Designing a minibinder against a bacterial cytochrome c

A phenylalanine stands out on this cytochrome c from Pseudomonadota, an oily ring on a helical surface rich in polar side chains. The designs aimed at it are 65-residue minibinders. All structures and binding effects here come from computer prediction, not from measurement.

Target sequence: MKATALILSLGLLMATAGWADSTGHASHHSGKPSGALPIARQQVAFPARLKTETLANMRDHLLAIQEITAYLAEKQFDVAAEVAETRLGFSSLQRHGAHEVAKVMPEGMRTMGHAMHQAASQLAVTAQTSGATGDISPALRALSRVQRSCVACHSAYALK

Starting binder sequence: MPEWKLRIKIFKSMMDYLDEYGIIPYDPVLFEEALEAVFEAVKDEDLDDDEFEDIVDEILDEYFR

Predicted complex (target, then binder):
């Protein structure tokens, strides 16, 4: 029977219509500071031992984020929650050296560290909820907020 | 119960309390101290949910109210 193939109008193809040239993109893409390219990050001096330990912890944080992403993709929500809380959340403050590092941080850096720990503990809570509901989207949004905290701090501070 | 599970249970209850009373925890040290105080108060106790929440509320009243 041949009656239906000719009714599909071009209206469905409107979503592929070209869009006007992006004259507005120039203002959004020119986020450079005016006149100069200053160093944006505050240099922070740590004692050598604490610097070494902190850099190792930052590598562990990157690994933890990778593991959380992998576990969420495999729907292992309770394991993802455990990694989030013990490696990044408030339970991570039980790790050796956490109190020593806090004492040498500028106040703003310490505040950003707290925000990261809070976002990660919230991810652990949210990942457990995803385990009960089967809905991964809230856990991914919570993971994104953790990563945003990483970016914010790393955009503001550097260890010298 | 593993410590990490107890700590996120406490964390969730603390966040629910702050939201209920409209409290914004501007002081991260105070929040961390309150979490540890709740943890020490409950870690060796066999509490039902009502008893747990009563302890959370009493400690947080002291820290934030």
């Amino acid at each position: 029977m041949k009656a239906t193939a000719l009714i599909l109008s071009l209206g469905l193809l409107m979503a592929t219509a070209g869009w006007a040239d992006s004259t507005g993109h120039a203002s959004h893409h020119s986020g450079k500071p005016s006149g100069a390219l200053p160093i944006a990050r505050q240099q922070v001096a740590f004692p050598a031992r604490l610097k070494t330990e902190t850099l190792a912890n930052m590598r562990d944080h990157l690994l933890a984020i990778q593991e959380i992403t992998a576990y969420l993709a495999e729907k292992q929500f309770d394991v993802a929650a455990e990694v989030a809380e013990t490696r990044l959340g408030f339970s991570s403050l039980q790790r050796h050296g956490a109190h020593e590092v806090a004492k040498v941080m500028p106040e703003g850096m310490r505040t950003m560290g707290h925000a990261m720990h809070q976002a990660a503990s919230q991810l652990a809570v949210t990942a457990q909820t995803s385990g009960a509901t089967g809905d991964i989207s809230p856990a991914l949004r919570a993971l994104s907020r953790v990563q945003r905290s990483c970016v914010a701090c790393h955009s503001a501070y550097a260890l010298k | 119960m593993p410590e990490w599970k107890l700590r996120i249970k406490i964390f969730k209850s603390m966040m629910d309390y702050l939201d209920e009373y409209g409290i914004i925890p501007y002081d991260p040290v105070l929040f961390e101290e309150a979490l540890e105080a709740v943890f020490e108060a409950v870690k060796d106790e066999d509490l039902d949910d009502d008893e747990f929440e009563d302890i959370v509320d009493e400690i947080l009243d002291e820290y934030f109210r």

Every substitution is made in the binder, and each design is built from and compared with the baseline, the best design so far.

1. Problem: What is W to Y at position 4 likely to do to binding? Solution: Likely diminish it. W4, in the binder's first helix, rests against target A81, E82, E85 and T86. Tyrosine keeps only E82 and T86, and binder K5 loses its salt bridge to target D78. The smaller ring probably covers this patch less well. The baseline stays.

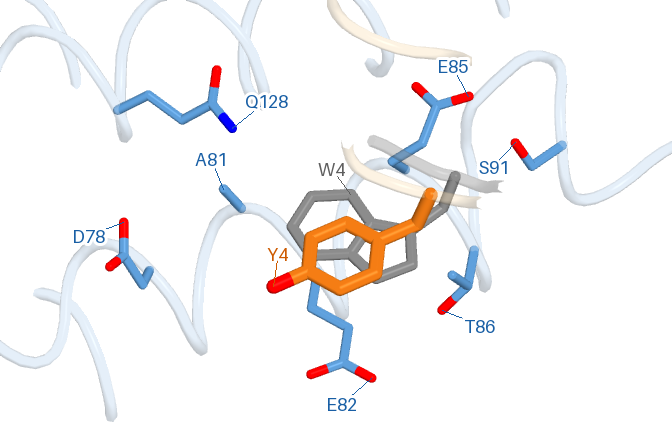
W to Y at position 4 near target A81, E82, E85 and T86, with the old side chain gray, the new one orange and target residues blue. Only one of the repeated predictions is pictured each time, with dashes for its possible hydrogen bonds; the text counts only contacts that most of the models share.

2. Problem: Is the variant with H in place of W at position 4 a poorer binder than the baseline? Solution: Yes, it is predicted to be far poorer. No reliable bound arrangement emerges, so contacts cannot explain the drop. Histidine is smaller and more polar than tryptophan, and may offer too little nonpolar surface to target A81 and its neighbors.

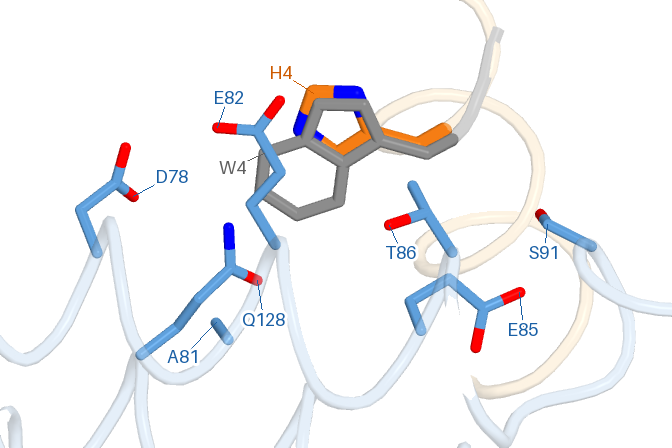
W to H at position 4, laid onto the baseline's pose, near target A81, E82, E85 and T86.

3. Problem: Should F to L at position 11 be avoided? Solution: Yes, predicted binding drops sharply. F11, in the first helix, lies against target F90, Q118, S121, Q122 and V125. With leucine, the binder cannot be placed with confidence. Since both residues are hydrophobic, the ring's size and flat shape probably matter.

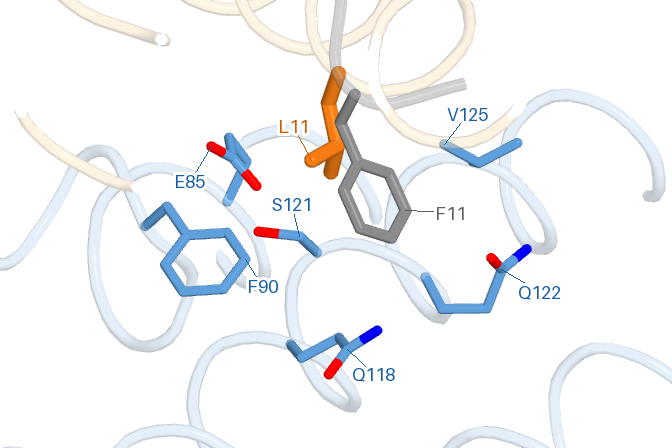
F to L at position 11 among target F90, Q118, S121, Q122 and V125.

4. Problem: What is K to R at position 12 likely to do to binding? Solution: Likely diminish it. K12, in the first helix, leans on target V125. Arginine only grazes it, and the salt bridge from binder K5 to target D78 disappears. The charge is unchanged, so lysine's slimmer shape may be the better fit.

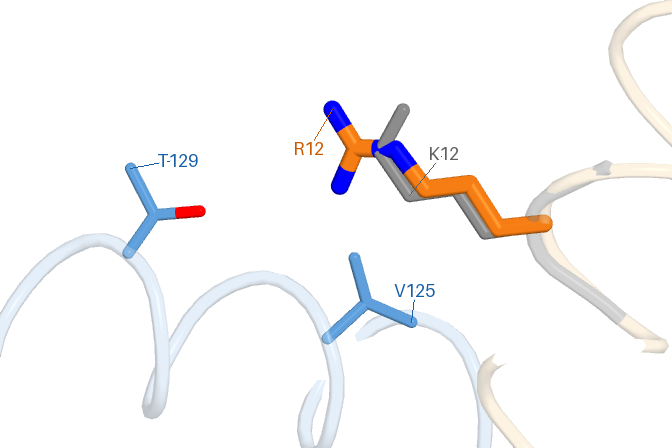
K to R at position 12 near target V125 and T129.

5. Problem: Is the variant with F in place of V at position 29 a poorer binder? Solution: Yes, it is modelled as poorer. V29, in the second helix, has no consistent contact with the target, whereas phenylalanine reaches target A102 and R110. The added contacts bring no benefit, and they do not explain the loss.

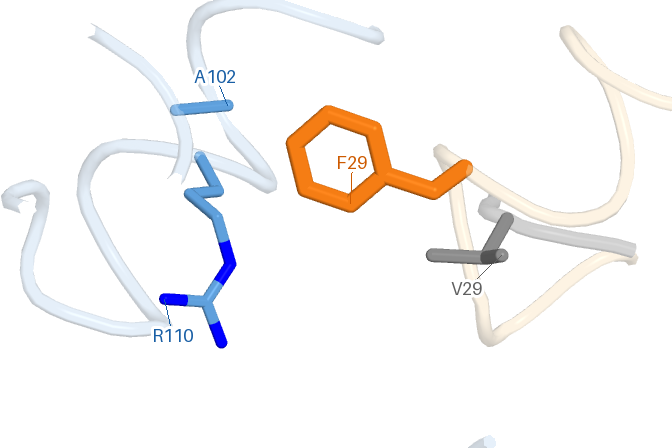
V to F at position 29 near target A102 and R110.

6. Problem: Should P to W at position 28 be avoided? Solution: Yes, computed binding drops. Both residues touch target H114 from the start of the second helix, but with tryptophan, binder L35 loses contact with target F90. The bulky ring may shift the helix, and proline's rigidity may also be missed.

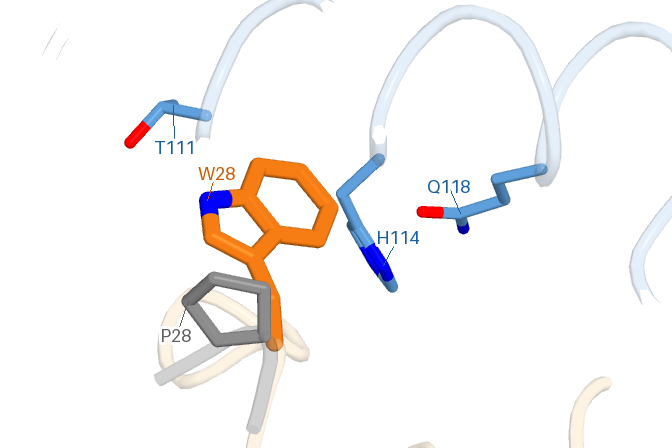
P to W at position 28 near target T111, H114 and Q118.

7. Problem: What is F to V at position 31 likely to do to binding? Solution: Likely weaken it. F31, in the second helix, meets both F90 and H114 on the target. Valine keeps H114 but loses F90, which suggests it is too short to replace the ring-to-ring contact.

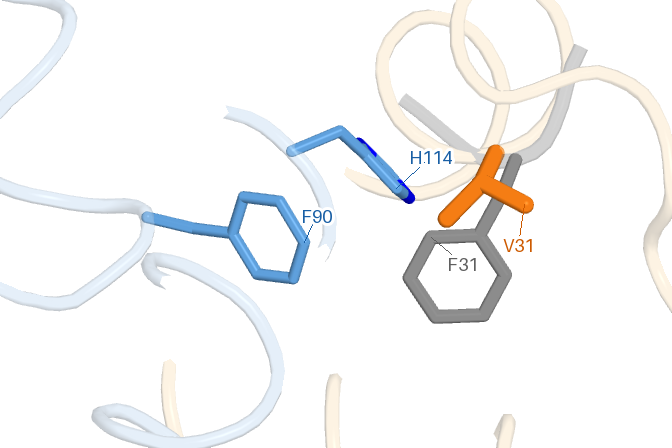
F to V at position 31 beside target F90 and H114.

8. Problem: Is the variant with V in place of W at position 4 a poorer binder? Solution: Yes, the prediction is poorer. Valine retains target E82, E85 and T86, and binder I8 takes over A81, but binder R7 leaves target S91. A small hydrophobic residue seems only a partial replacement for tryptophan in this baseline.

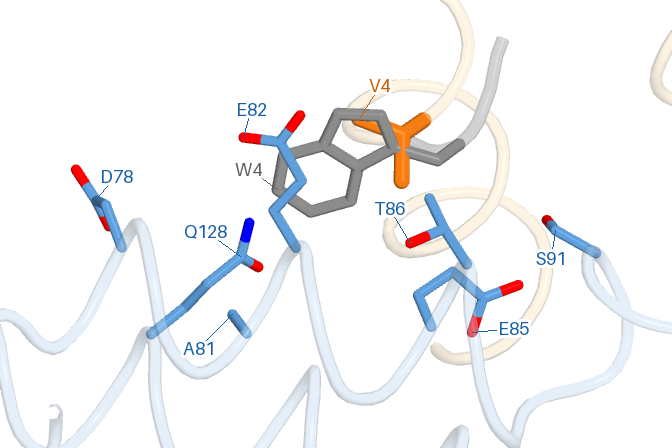
W to V at position 4 near target A81, E82, E85, T86 and S91.

9. Problem: Should F to R at position 31 be avoided? Solution: Yes, expected binding falls steeply. The modelled complex becomes too uncertain to read contacts from. A flexible, charged side chain is plausibly a poor substitute for the ring between target F90 and H114, where burying a charge would be costly.

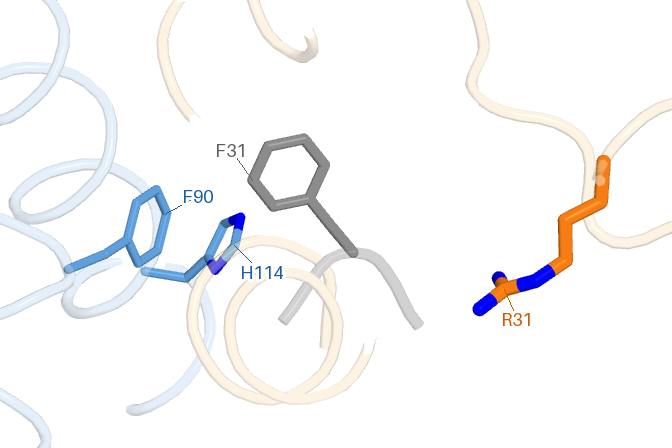
F to R at position 31, laid onto the baseline's pose, beside target F90 and H114.

10. Problem: What is L to I at position 35 likely to do to binding? Solution: Likely diminish it. Both side chains touch target F90 from the second helix, so the contacts do not account for the result. Isoleucine branches closer to the backbone and may sit less comfortably in the helix.

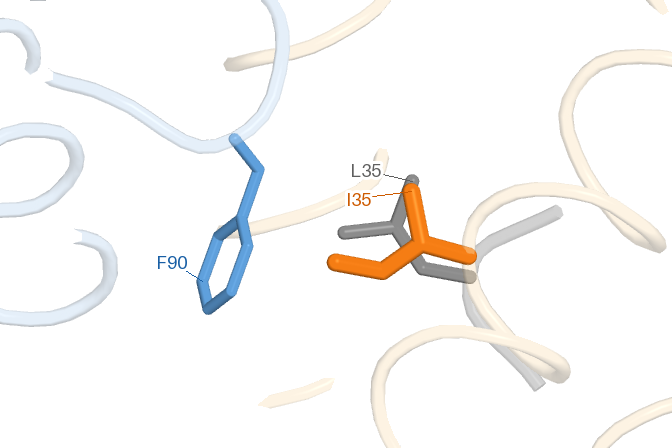
L to I at position 35 beside target F90.

11. Problem: Is the variant combining F to L at position 11, E to R at position 32 and L to H at position 35 a poorer binder? Solution: Yes, it is predicted to be much poorer. All the replaced residues touch target F90 in the baseline, and the variant has no dependable placement. Leucine at position 11 causes a large drop by itself in design 3, so the other substitutions cannot be judged.

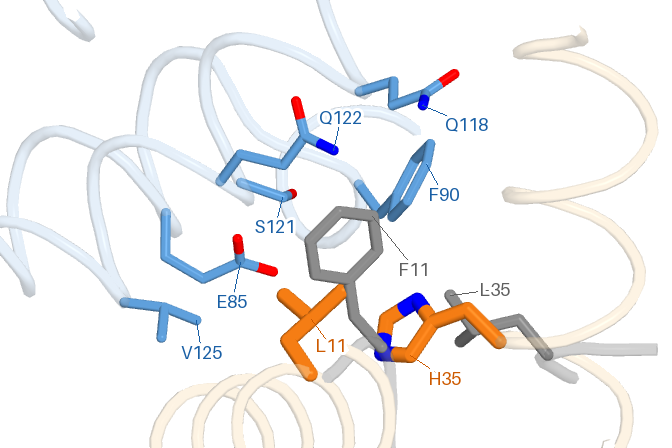
F to L at position 11 and L to H at position 35 near target F90, Q118, S121, Q122 and V125.

12. Problem: Should E to S at position 32 be avoided? Solution: No, it greatly boosts predicted binding. E32, in the second helix, touches target F90 and hydrogen-bonds to target H114. Serine instead rests on target L93, while H114 bonds to the backbone of binder P25. Binder W4 gains target Q128 and binder M15 gains target Q118, although binder R7 and L35 let go of target S91 and F90, respectively. Removing a long, charged side chain beside a hydrophobic patch probably lets the binder settle better. This design becomes the baseline.

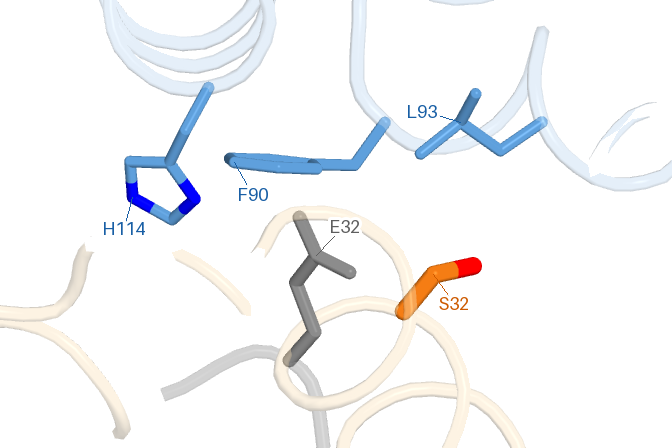
E to S at position 32 near target F90, L93 and H114.

13. Problem: What is Y to T at position 26 likely to do to binding? Solution: Likely enhance it. Y26, in the loop before the second helix, only brushes target R110, T111 and H114. Threonine sits against T111. Binder S32 now hydrogen-bonds to target Q94 and the backbone of target F90, and binder W4 reaches target D78. The compact residue may allow a closer approach. This substitution joins S32 in the baseline.

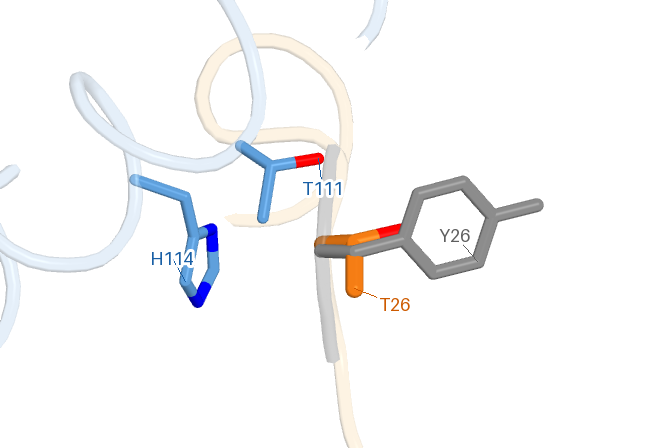
Y to T at position 26 near target T111 and H114.

14. Problem: Is the variant with W in place of F at position 31 a poorer binder? Solution: Yes, it is computed to be far poorer, with no trustworthy bound structure. Tryptophan may be too large for the space by target F90 and H114. Together with the valine and arginine results, this suggests a close fit for phenylalanine. The baseline stays.

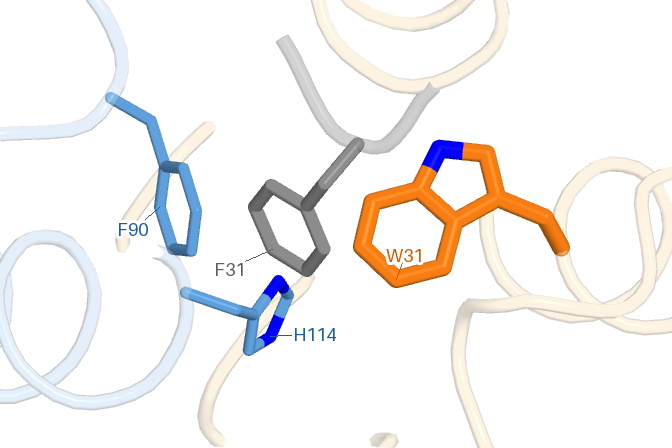
F to W at position 31, laid onto the baseline's pose, beside target F90 and H114.

15. Problem: Should the combination of W to Y at position 4, P to V at position 25 and E to D at position 33 be avoided? Solution: No, it improves predicted binding. Where W4 touches target D78, A81, E82 and Q128, tyrosine keeps only E82. In the loop, V25 preserves proline's packing and backbone hydrogen bond with target H114. In the second helix, D33 keeps glutamate's hydrogen bond to target H99 and adds one to target Q94. Binder P28 also gains target F90, L93 and G113. No single substitution can be credited, and tyrosine alone is unfavorable on the earlier baseline in design 1. All three enter the baseline.

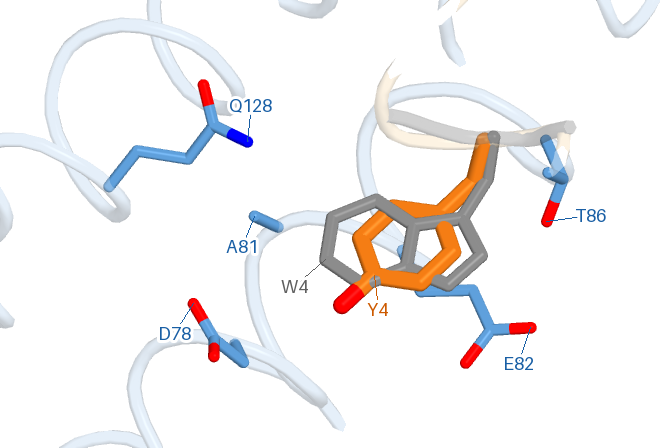
W to Y at position 4 near target D78, A81, E82, T86 and Q128.

16. Problem: What is E to N at position 36 likely to do to binding? Solution: Likely nothing. E36, in the second helix, lies against target Q94. Asparagine keeps that contact and adds a hydrogen bond, which may merely replace bonding to water. The baseline keeps E36.

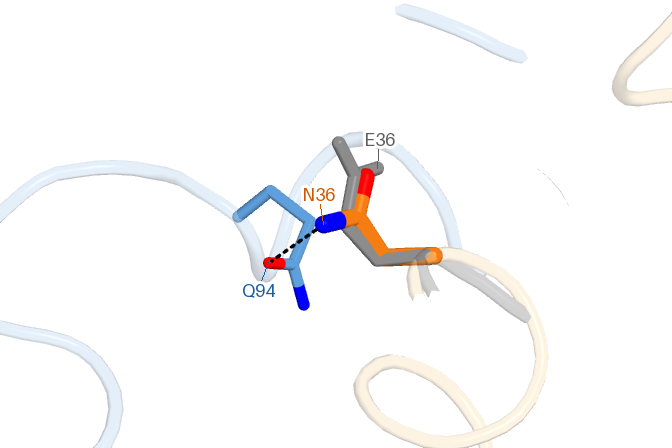
E to N at position 36 beside target Q94.

The best design overall is design 15, carrying Y4, V25, T26, S32 and D33. It is predicted to bind far better than the start, with a confidently modelled interface.

Final binder sequence: MPEYKLRIKIFKSMMDYLDEYGIIVTDPVLFSDALEAVFEAVKDEDLDDDEFEDIVDEILDEYFR

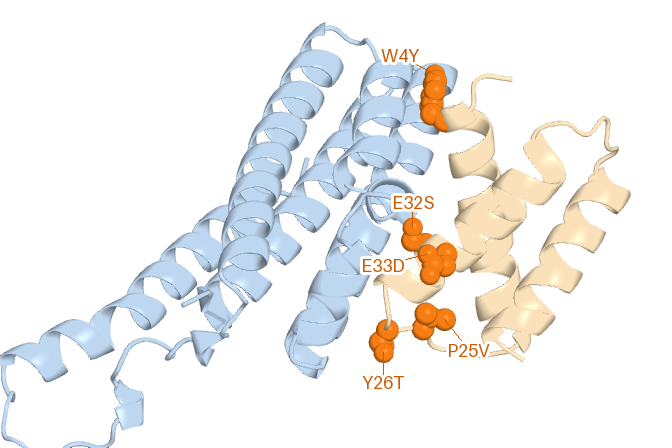
The whole final complex, with the target pale blue, the binder pale orange and side chains that differ from the start as orange spheres.

What does this target want from a binder? The predictions favor phenylalanine at binder positions 11 and 31, both against target F90, with compact proline at position 28 alongside. On the first helix, I8 covers target A81, E85, A124, V125 and Q128, K5 pairs with target D78, and lysine is preferred to arginine at position 12. Position 4 favors tryptophan in single substitutions, though the best combination accommodates tyrosine.

Around the loop and second helix, the predictions favor small polar side chains: threonine at position 26 against target T111, and serine at position 32, bonding to target Q94 and the F90 backbone. Binder D33 bonds to target Q94 and H99, the backbone at position 25 holds target H114, and position 36 accepts glutamate or asparagine. The predictions argue against bulky rings at positions 28 and 29, isoleucine at position 35 and, most strongly, histidine at position 4, leucine at position 11, and arginine or tryptophan at position 31.